The starting design is a 112-residue nanobody set against a bacterial DUF4160 domain-containing protein.

Target sequence: MPVVFEKDGYKFFFYSNDHRPVHVHVRHGDGEAVFDVEDGVELRESQSMKVNELSRAQRLAREHRQLIVEKWYEHLG

Starting nanobody: EVQLVESGGGLVQAGGSLRLSCVASGISISRNTLAWYRQPPGNERDWVATIIRERTEYADSVKGRFTVSRDNAKNTLYLQMNSLEPEDTATYYCWDLTYDIWGQGTLVTVSS

Co-folded model of the target and the binder:
Amino acid sequence: MPVVFEKDGYKFFFYSNDHRPVHVHVRHGDGEAVFDVEDGVELRESQSMKVNELSRAQRLAREHRQLIVEKWYEHLG
Amino acid sequence: EVQLVESGGGLVQAGGSLRLSCVASGISISRNTLAWYRQPPGNERDWVATIIRERTEYADSVKGRFTVSRDNAKNTLYLQMNSLEPEDTATYYCWDLTYDIWGQGTLVTVSS
């Protein structure tokens, strides 16, 4: 479970068997979400995250999109 | 070309209502995270409301008065503003967070 980065209590990571489209998992507290990052940054699914937590996670994913994509290809490519 | 174009701003008396539109072209907004921001004269942009999937959240200052919605058939984001106050005077912007695209803004002036 490689960690891509962590900021403000949000941990962004991959699972070993992740498939396209390029995506990242994020955890904050008891909540988790998945963002597709191949074309823009789009929420795929979430569990136990409030709207403000999702908005913050999405902004962080967008701000670090290039890093996420680079790490994805390093890890899964 | 991807564009967001706000419209529907204008002059309205305190207590009045106004509906803003943000029409998207070049992309579909049906699954995007969209937000409204406003910039009062001489101030920074302030968050107003967000719609993510089917969930919405509002700044405390507008809860109960403003409603965000989207019409996927028209590819349009709306902001319904009721019980307007002079403090709501600002340029209102729509933002597509999914693609990081801003509109040009539409001015709302609320007179007392």
């Amino acid at each position: 479970m490689p960690v891509v980065f962590e900021k403000d209590g949000y941990k962004f990571f991959f699972y070993s068997n992740d498939h396209r489209p390029v995506h990242v998992h994020v955890r904050h507290g008891d909540g988790e979400a998945v963002f597709d990052v191949e074309d823009g940054v789009e929420l795929r699914e979430s569990q136990s995250m409030k709207v403000n937590e999702l908005s913050r996670a999405q902004r962080l994913a967008r701000e670090h999109r290039q890093l996420i994509v680079e790490k994805w290809y390093e890890h899964l490519g | 070309e991807v564009q967001l174009v706000e419209s529907g701003g204008g002059l309205v008396q305190a207590g009045g209502s106004l509906r803003l539109s943000c029409v998207a072209s070049g992309i579909s907004i049906s699954r995007n995270t969209l937000a409204w921001y406003r910039q009062p004269p001489g101030n920074e942009r302030d968050w107003v409301a967000t719609i993510i999937r089917e969930r919405t959240e509002y700044a405390d200052s507008v809860k109960g008065r403003f409603t965000v919605s989207r019409d996927n058939a028209k590819n349009t984001l709306y902001l319904q503003m009721n019980s307007l106050e002079p403090e709501d005077t600002a340029t209102y912007y729509c933002w597509d967070l999914t693609y990081d695209i801003w509109g040009q803004g539409t001015l709302v002036t609320v007179s007392s």

Residues are numbered sequentially along each chain, not by an antibody scheme. However plausible they look, all structures and binding effects here are computed, not measured.

The nanobody sits across a target helix and the neighbouring strand and loops. Its CDR2 residue Ile52 rests on the target's Leu43, Val51 and Leu54, while Arg53 and Arg55 hydrogen-bond to target backbone. Thr33 in CDR1 meets the target's Gln58. CDR3 extends from the target's Arg59 and Arg62 to the stretch between Asp39 and Glu42.

Each design below makes one or two replacements in the nanobody and is compared with the baseline, the best design up to that point.

The nanobody's Thr56, in CDR2, only grazes the target's Val51. What is the net effect of T56Y on predicted binding?

Result: Essentially none, so the baseline stays. Tyrosine also just grazes Val51. Elsewhere, the nanobody's Thr50 gains contact with Val51 and its Trp95 loses contact with the target's Arg62. Position 56 seems too peripheral for a ring to help.

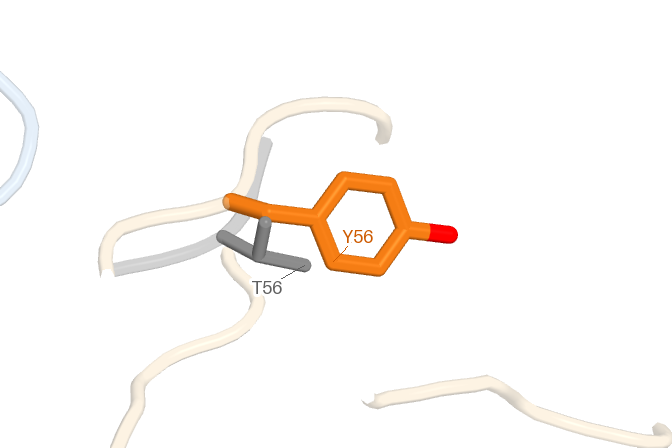
T56Y is shown with the old side chain gray and the new one orange; target residues, blue in these close-ups, are too distant to appear here. In every panel, a dashed line is a polar contact in that particular model; the text goes by what most predictions agree on, which may be fewer bonds.

Trp95, in CDR3, lies against the target's Arg59 and Arg62. What does W95E do to predicted affinity?

Result: It raises it, and W95E enters the baseline. Glu95 forms a salt bridge with Arg59, suggesting that this basic patch prefers an opposite charge to an aromatic ring. The nanobody's Thr50 gains contact with Val51, and its Leu97 shifts from Arg62 toward Ser55. Its Glu57 stops packing against Asn52, and Thr98 loses a hydrogen bond to Val41.

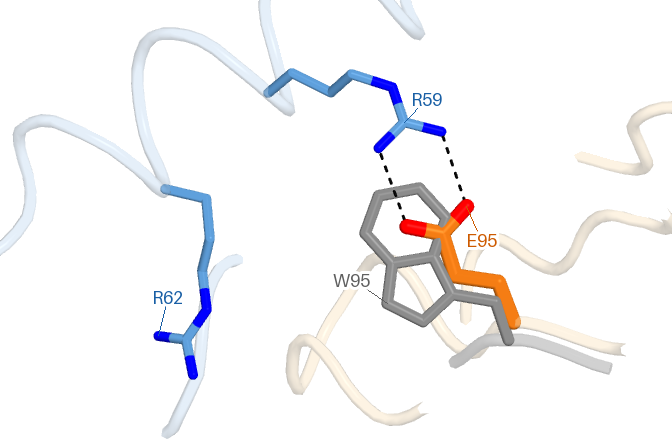
W95E is shown with the target's Arg59 and Arg62.

Tyr99, in CDR3, hydrogen-bonds to the target's Asp39 and rests against Asp39 and Gly40. Does Y99R strengthen predicted binding?

Result: It doesn't; binding is about flat, and Tyr99 stays. Arginine makes a salt bridge with Asp39 and a hydrogen bond to its backbone, but gives up the ring's packing. The gain and loss may cancel.

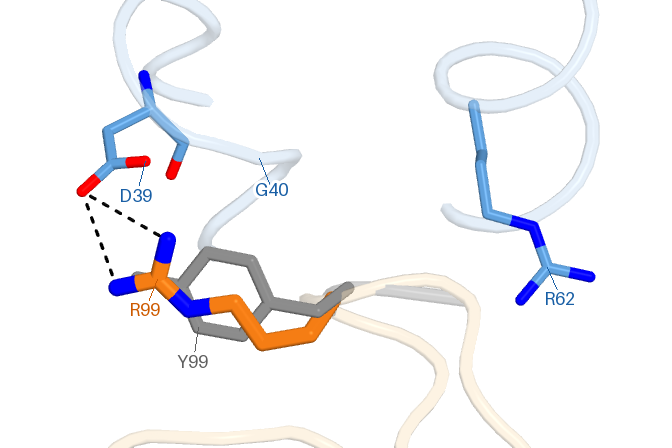
Y99R is shown with the target's Asp39, Gly40 and Arg62.

Ile52 in CDR2 touches the target's Leu43, Val51 and Leu54, and Leu97 in CDR3 touches Ser55 and Arg59. Does a design with both I52S and L97S lose predicted affinity?

Result: Yes, a great deal, and neither replacement is kept. No reliable bound arrangement emerges, so there are no new contacts to read. Two small polar side chains probably leave too little nonpolar surface against the helix, though we cannot divide the blame.

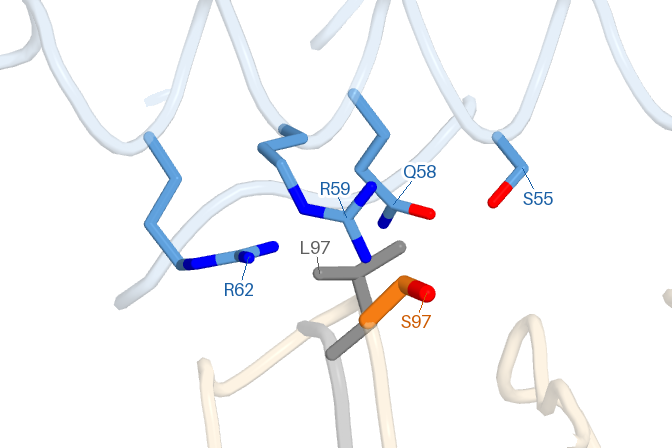
L97S is shown with the target's Ser55, Gln58, Arg59 and Arg62.

The nanobody's Arg55, in CDR2, hydrogen-bonds to the backbone of the target's Met49 and leans on Val51. In the model, does R55Y tighten or loosen the complex?

Result: It loosens it, so Arg55 stays. Tyrosine still covers Val51, but the bond to Met49 is gone. Arginine's long, flexible chain probably suits this spot because it can both pack and donate a hydrogen bond to a backbone carbonyl.

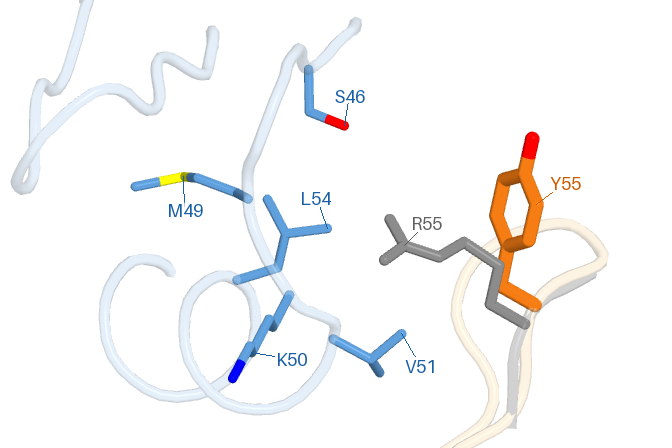
R55Y is shown with the target's Met49, Lys50 and Val51.

Return to the nanobody's Tyr99, which packs against the target's Asp39 and Gly40 and hydrogen-bonds to Asp39. Does Y99F improve the modelled fit?

Result: No, predicted binding is about the same, and the baseline stands. Phenylalanine keeps the packing without the hydrogen bond. The hydroxyl apparently adds little, perhaps because water can satisfy Asp39 just as well.

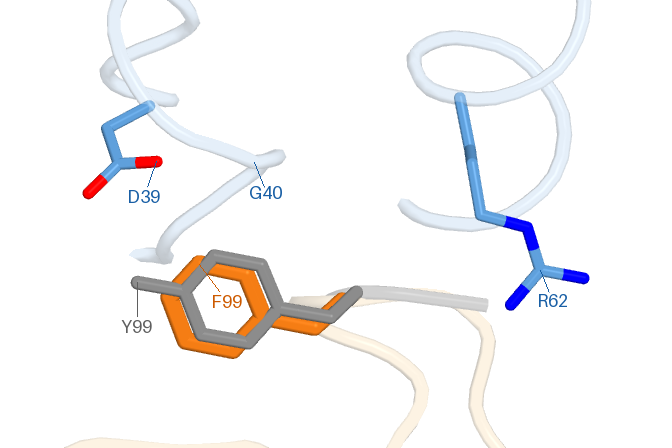
Y99F is shown with the target's Asp39, Gly40 and Arg62.

In the baseline, Arg31 of CDR1 forms a salt bridge with the target's Glu42. What net change in binding is expected from R31S?

Result: A net loss, so Arg31 stays. Serine hydrogen-bonds to Glu42, but a neutral hydroxyl seems a poor substitute for a positive charge beside this carboxylate.

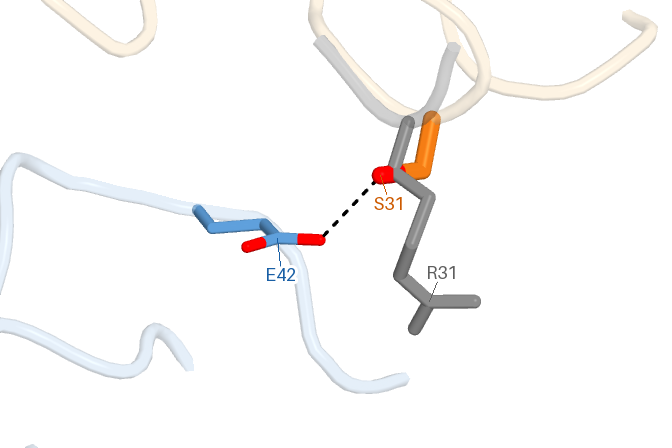
R31S is shown with the target's Glu42.

Take the same salt bridge, from the nanobody's Arg31 to the target's Glu42. What does R31T do to computed affinity?

Result: It lowers it, and the replacement is dropped. Threonine, like serine, offers Glu42 only a hydrogen bond. The two results together suggest that arginine's charge, and perhaps its reach, is what counts.

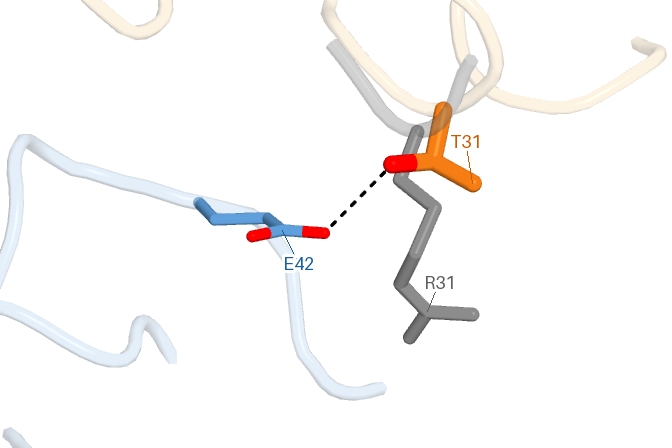
R31T is shown with the target's Glu42.

Ile52 sits on the target's Leu43, Val51 and Leu54. Thr98, in CDR3, pairs backbone to backbone with the target's Val41, touches Val41 and Glu42, and hydrogen-bonds to Gln58. Do I52Q and T98S together raise predicted binding?

Result: They don't; they lower it sharply, and both are discarded. The model cannot place this nanobody with confidence. A polar amide on a hydrophobic patch is a plausible cause, but the loss of threonine's methyl group may also contribute.

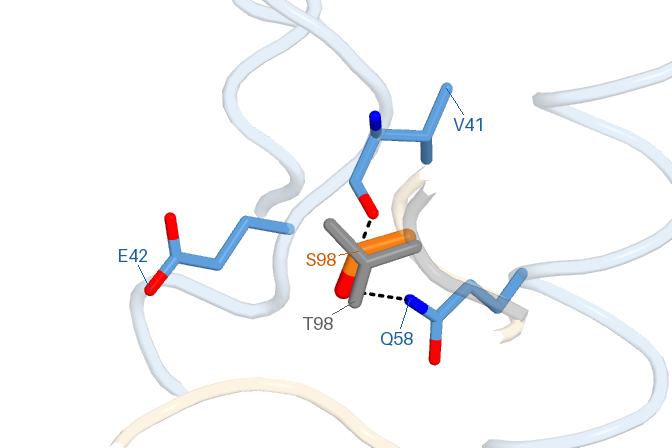
T98S is shown with the target's Val41, Glu42 and Gln58.

Now consider the nanobody's Ile52 alone, against the target's Leu43, Val51 and Leu54. Is I52Y expected to cost affinity?

Result: Yes, heavily, and Ile52 stays. There is no dependable model of this complex. With only one replacement, we can tie the loss to position 52. The patch seems to want a compact aliphatic side chain, and tyrosine may be too large or too polar.

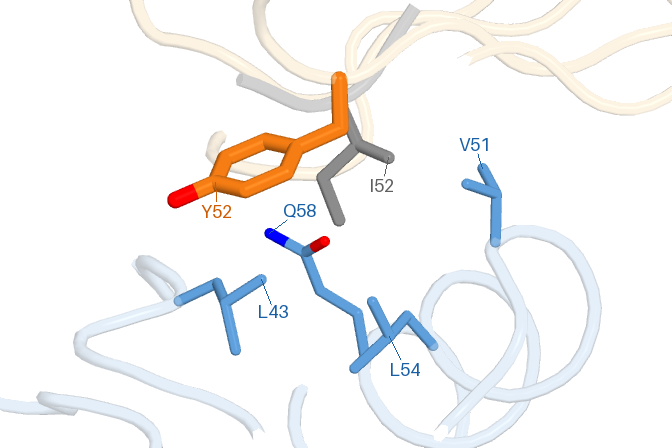
I52Y is shown with the target's Leu43, Val51, Leu54 and Gln58.

The nanobody's Arg55 contacts the target's Met49 backbone and Val51, while its Leu97 lies against Ser55 and Arg59. Does combining R55T with L97R tighten or loosen the modelled complex?

Result: It loosens it greatly, leaving the binding position uncertain, and neither is kept. Threonine is probably too short to reach Met49, and Arg97 would bring a positive charge close to the target's Arg59. Either or both could be responsible.

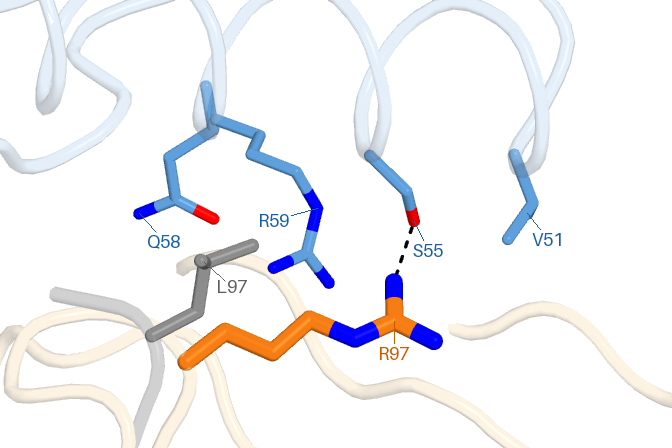
L97R is shown with the target's Val51, Ser55, Gln58 and Arg59.

The nanobody's Thr98 pairs with the backbone of the target's Val41, touches Val41 and Glu42, and hydrogen-bonds to Gln58. Does T98N improve complementarity in the model?

Result: Yes, predicted binding improves greatly, and T98N joins W95E in the baseline. Asparagine preserves the backbone pairing, the packing on Val41 and the bond to Gln58. It lets go of Glu42 and adds a hydrogen bond to the Val41 backbone. Its small amide, both donor and acceptor, may be well matched to the polar groups on either side.

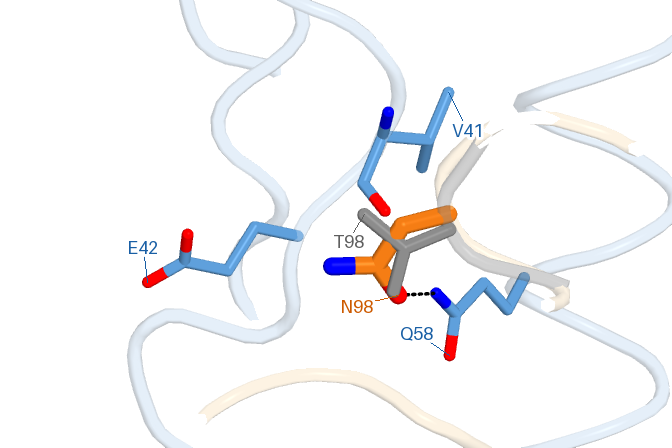
T98N is shown with the target's Val41, Glu42 and Gln58.

Thr33, in CDR1, hydrogen-bonds to the target's Gln58 and packs against it. What is the net predicted effect of T33L?

Result: A large loss, so the baseline is unchanged. The model finds no convincing placement. Leucine has no hydroxyl to offer Gln58, and its extra bulk may crowd the helix.

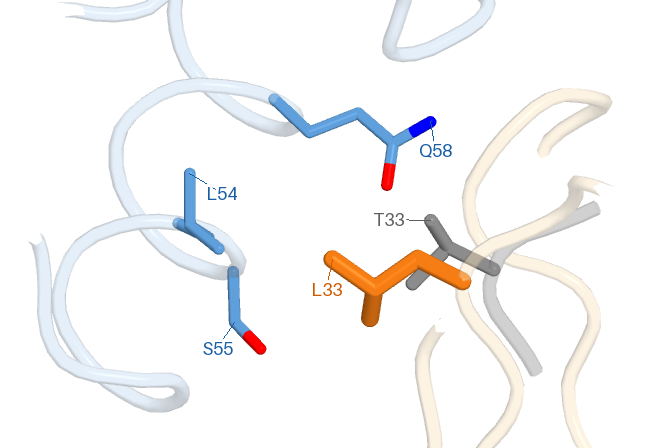
T33L is shown with the target's Leu54, Ser55 and Gln58.

The nanobody's Asn98 now bridges the target's Val41 and Gln58 with hydrogen bonds and also packs on Val41. What does N98I do to modelled affinity?

Result: It lowers it steeply, and Asn98 stays. The bound arrangement becomes unreliable. Isoleucine's side chain cannot hydrogen-bond, so it would probably leave nearby polar groups covered but without partners.

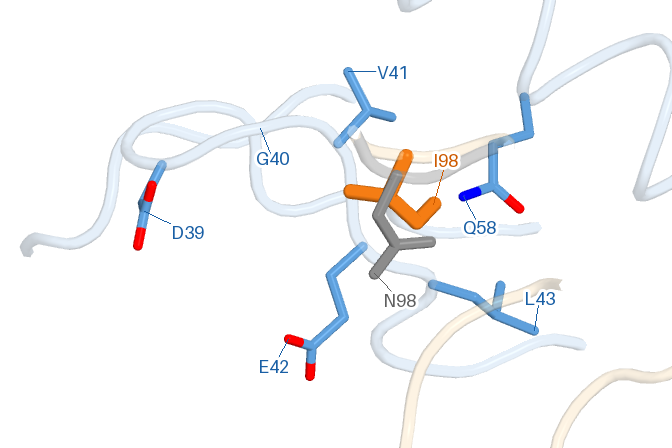
N98I, laid onto the earlier design's pose, is shown with the target's Val41, Glu42 and Gln58.

The nanobody's Thr33 bonds to and packs against the target's Gln58, while its Thr56 only brushes Val51. Do T33S and T56S together raise computed binding?

Result: They do, and both enter the baseline. Ser33 keeps the hydrogen bond to Gln58 without the packing, and Ser56 remains peripheral. The nanobody's Ile52 trades contact with Leu43 for Ser55, and Asn98 loses its added bond to the Val41 backbone. Slimmer side chains may let the interface settle differently, but these contacts do not clearly explain the gain, and neither replacement can be credited alone.

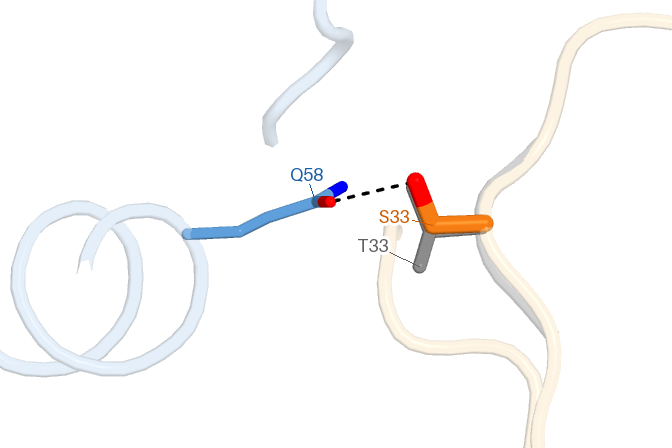
T33S is shown with the target's Gln58.

In this baseline, the nanobody's Asn98 still pairs with and packs on the target's Val41, and bonds to Gln58. Does the N98W design lose affinity in the prediction?

Result: Yes, by a wide margin, and it is set aside. No trustworthy complex emerges. The bulky indole probably cannot fit between Val41 and Gln58 while preserving the backbone pairing.

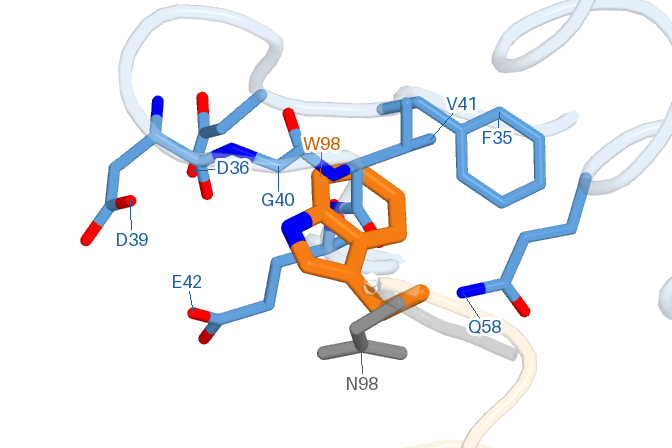
N98W, laid onto the earlier design's pose, is shown with target residues including Phe35, Val41 and Gln58.

Stay with the nanobody's Asn98, which links the target's Val41 and Gln58. In the model, does N98K tighten or loosen the complex?

Result: It loosens it, so asparagine remains. Lysine keeps the backbone pairing, lies along Gly40, Val41 and Glu42, and forms a salt bridge with Glu42. The nanobody's Leu97 now touches Gln58, but position 98 no longer hydrogen-bonds to it. The new charge pair apparently cannot make up for that link.

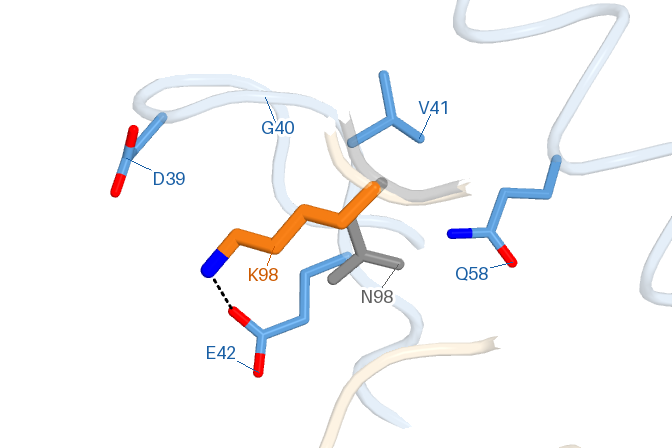
N98K is shown with the target's Gly40, Val41, Glu42 and Gln58.

The nanobody's Arg55 engages the target's Met49 backbone and Val51, and its Tyr99 engages Asp39 and Gly40. Do R55T and Y99D together improve the predicted fit?

Result: No, predicted binding worsens, and neither is kept. Thr55 touches Val51 but makes no bond to Met49, while Asp99 merely skims Gly40. The missing bond echoes R55Y, and Asp99 may be repelled by the target's Asp39, but we cannot separate the two effects.

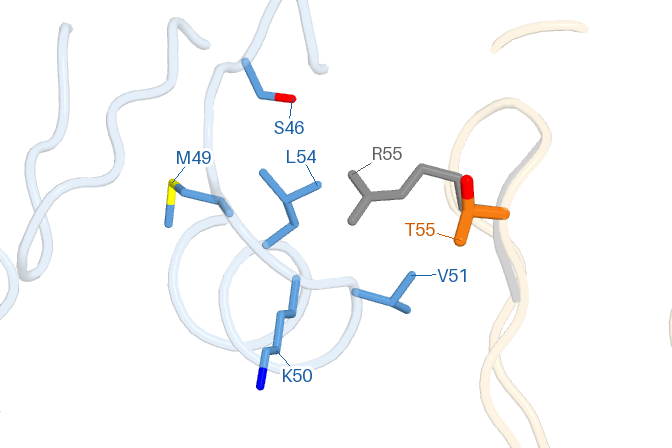
R55T is shown with the target's Met49, Lys50 and Val51.

The nanobody's Ser56 makes only glancing contact with the target's Val51. What is the net effect of S56G on computed binding?

Result: Next to none, and Ser56 stays. Glycine is just as marginal to the interface. As with T56Y, the side chain at this position seems to matter little.

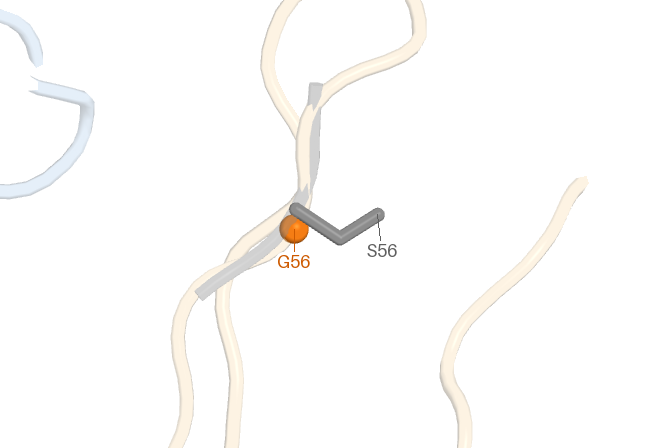
S56G is shown, with no target residue near enough to be drawn.

The best design overall carries T33S, T56S, W95E and T98N. It is predicted to bind far better than the starting nanobody, and its interface is modelled with confidence.

Final nanobody: EVQLVESGGGLVQAGGSLRLSCVASGISISRNSLAWYRQPPGNERDWVATIIRERSEYADSVKGRFTVSRDNAKNTLYLQMNSLEPEDTATYYCEDLNYDIWGQGTLVTVSS

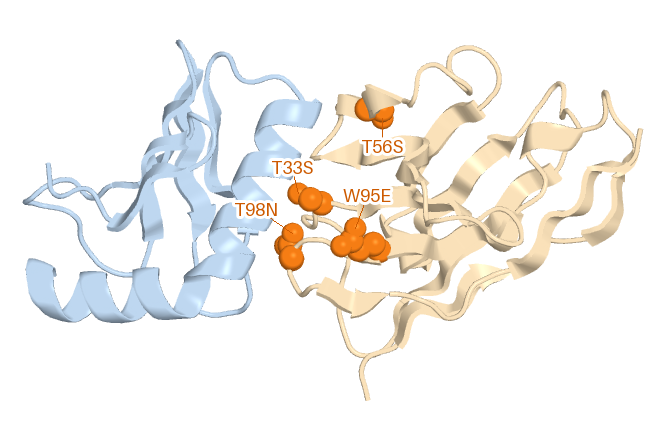
The final complex is shown with the target pale blue, the nanobody pale orange and the side chains that differ from the start as orange spheres.

So what does this target want from a binder? The predictions favor charge matching at two places: glutamate at nanobody position 95 for the target's Arg59, and arginine at 31 for Glu42. Around the target's Gln58 they favor small polar side chains, above all asparagine at 98, which also pairs with the Val41 backbone, along with serine or threonine at 33. They favor compact isoleucine at 52 against Val51 and Leu54, and arginine at 55 to reach the Met49 backbone. Leucine at 97 looks worth keeping, although it was never replaced alone.

The final model also has the nanobody's Tyr37 bonding to Arg59, Arg53 to the backbone of Leu43 and Arg44, and Asp100 to Arg62, though no replacement tests these. Position 56 appears permissive, and 99 accepts tyrosine, phenylalanine or arginine.

The predictions weigh against tyrosine at 52 or 55, leucine at 33, short neutral side chains at 31, and hydrophobic, bulky or long charged ones at 98. Less certainly, because those replacements came in pairs, they discourage small or amide-bearing polar residues at 52 and like charges facing the target's Arg59 or Asp39.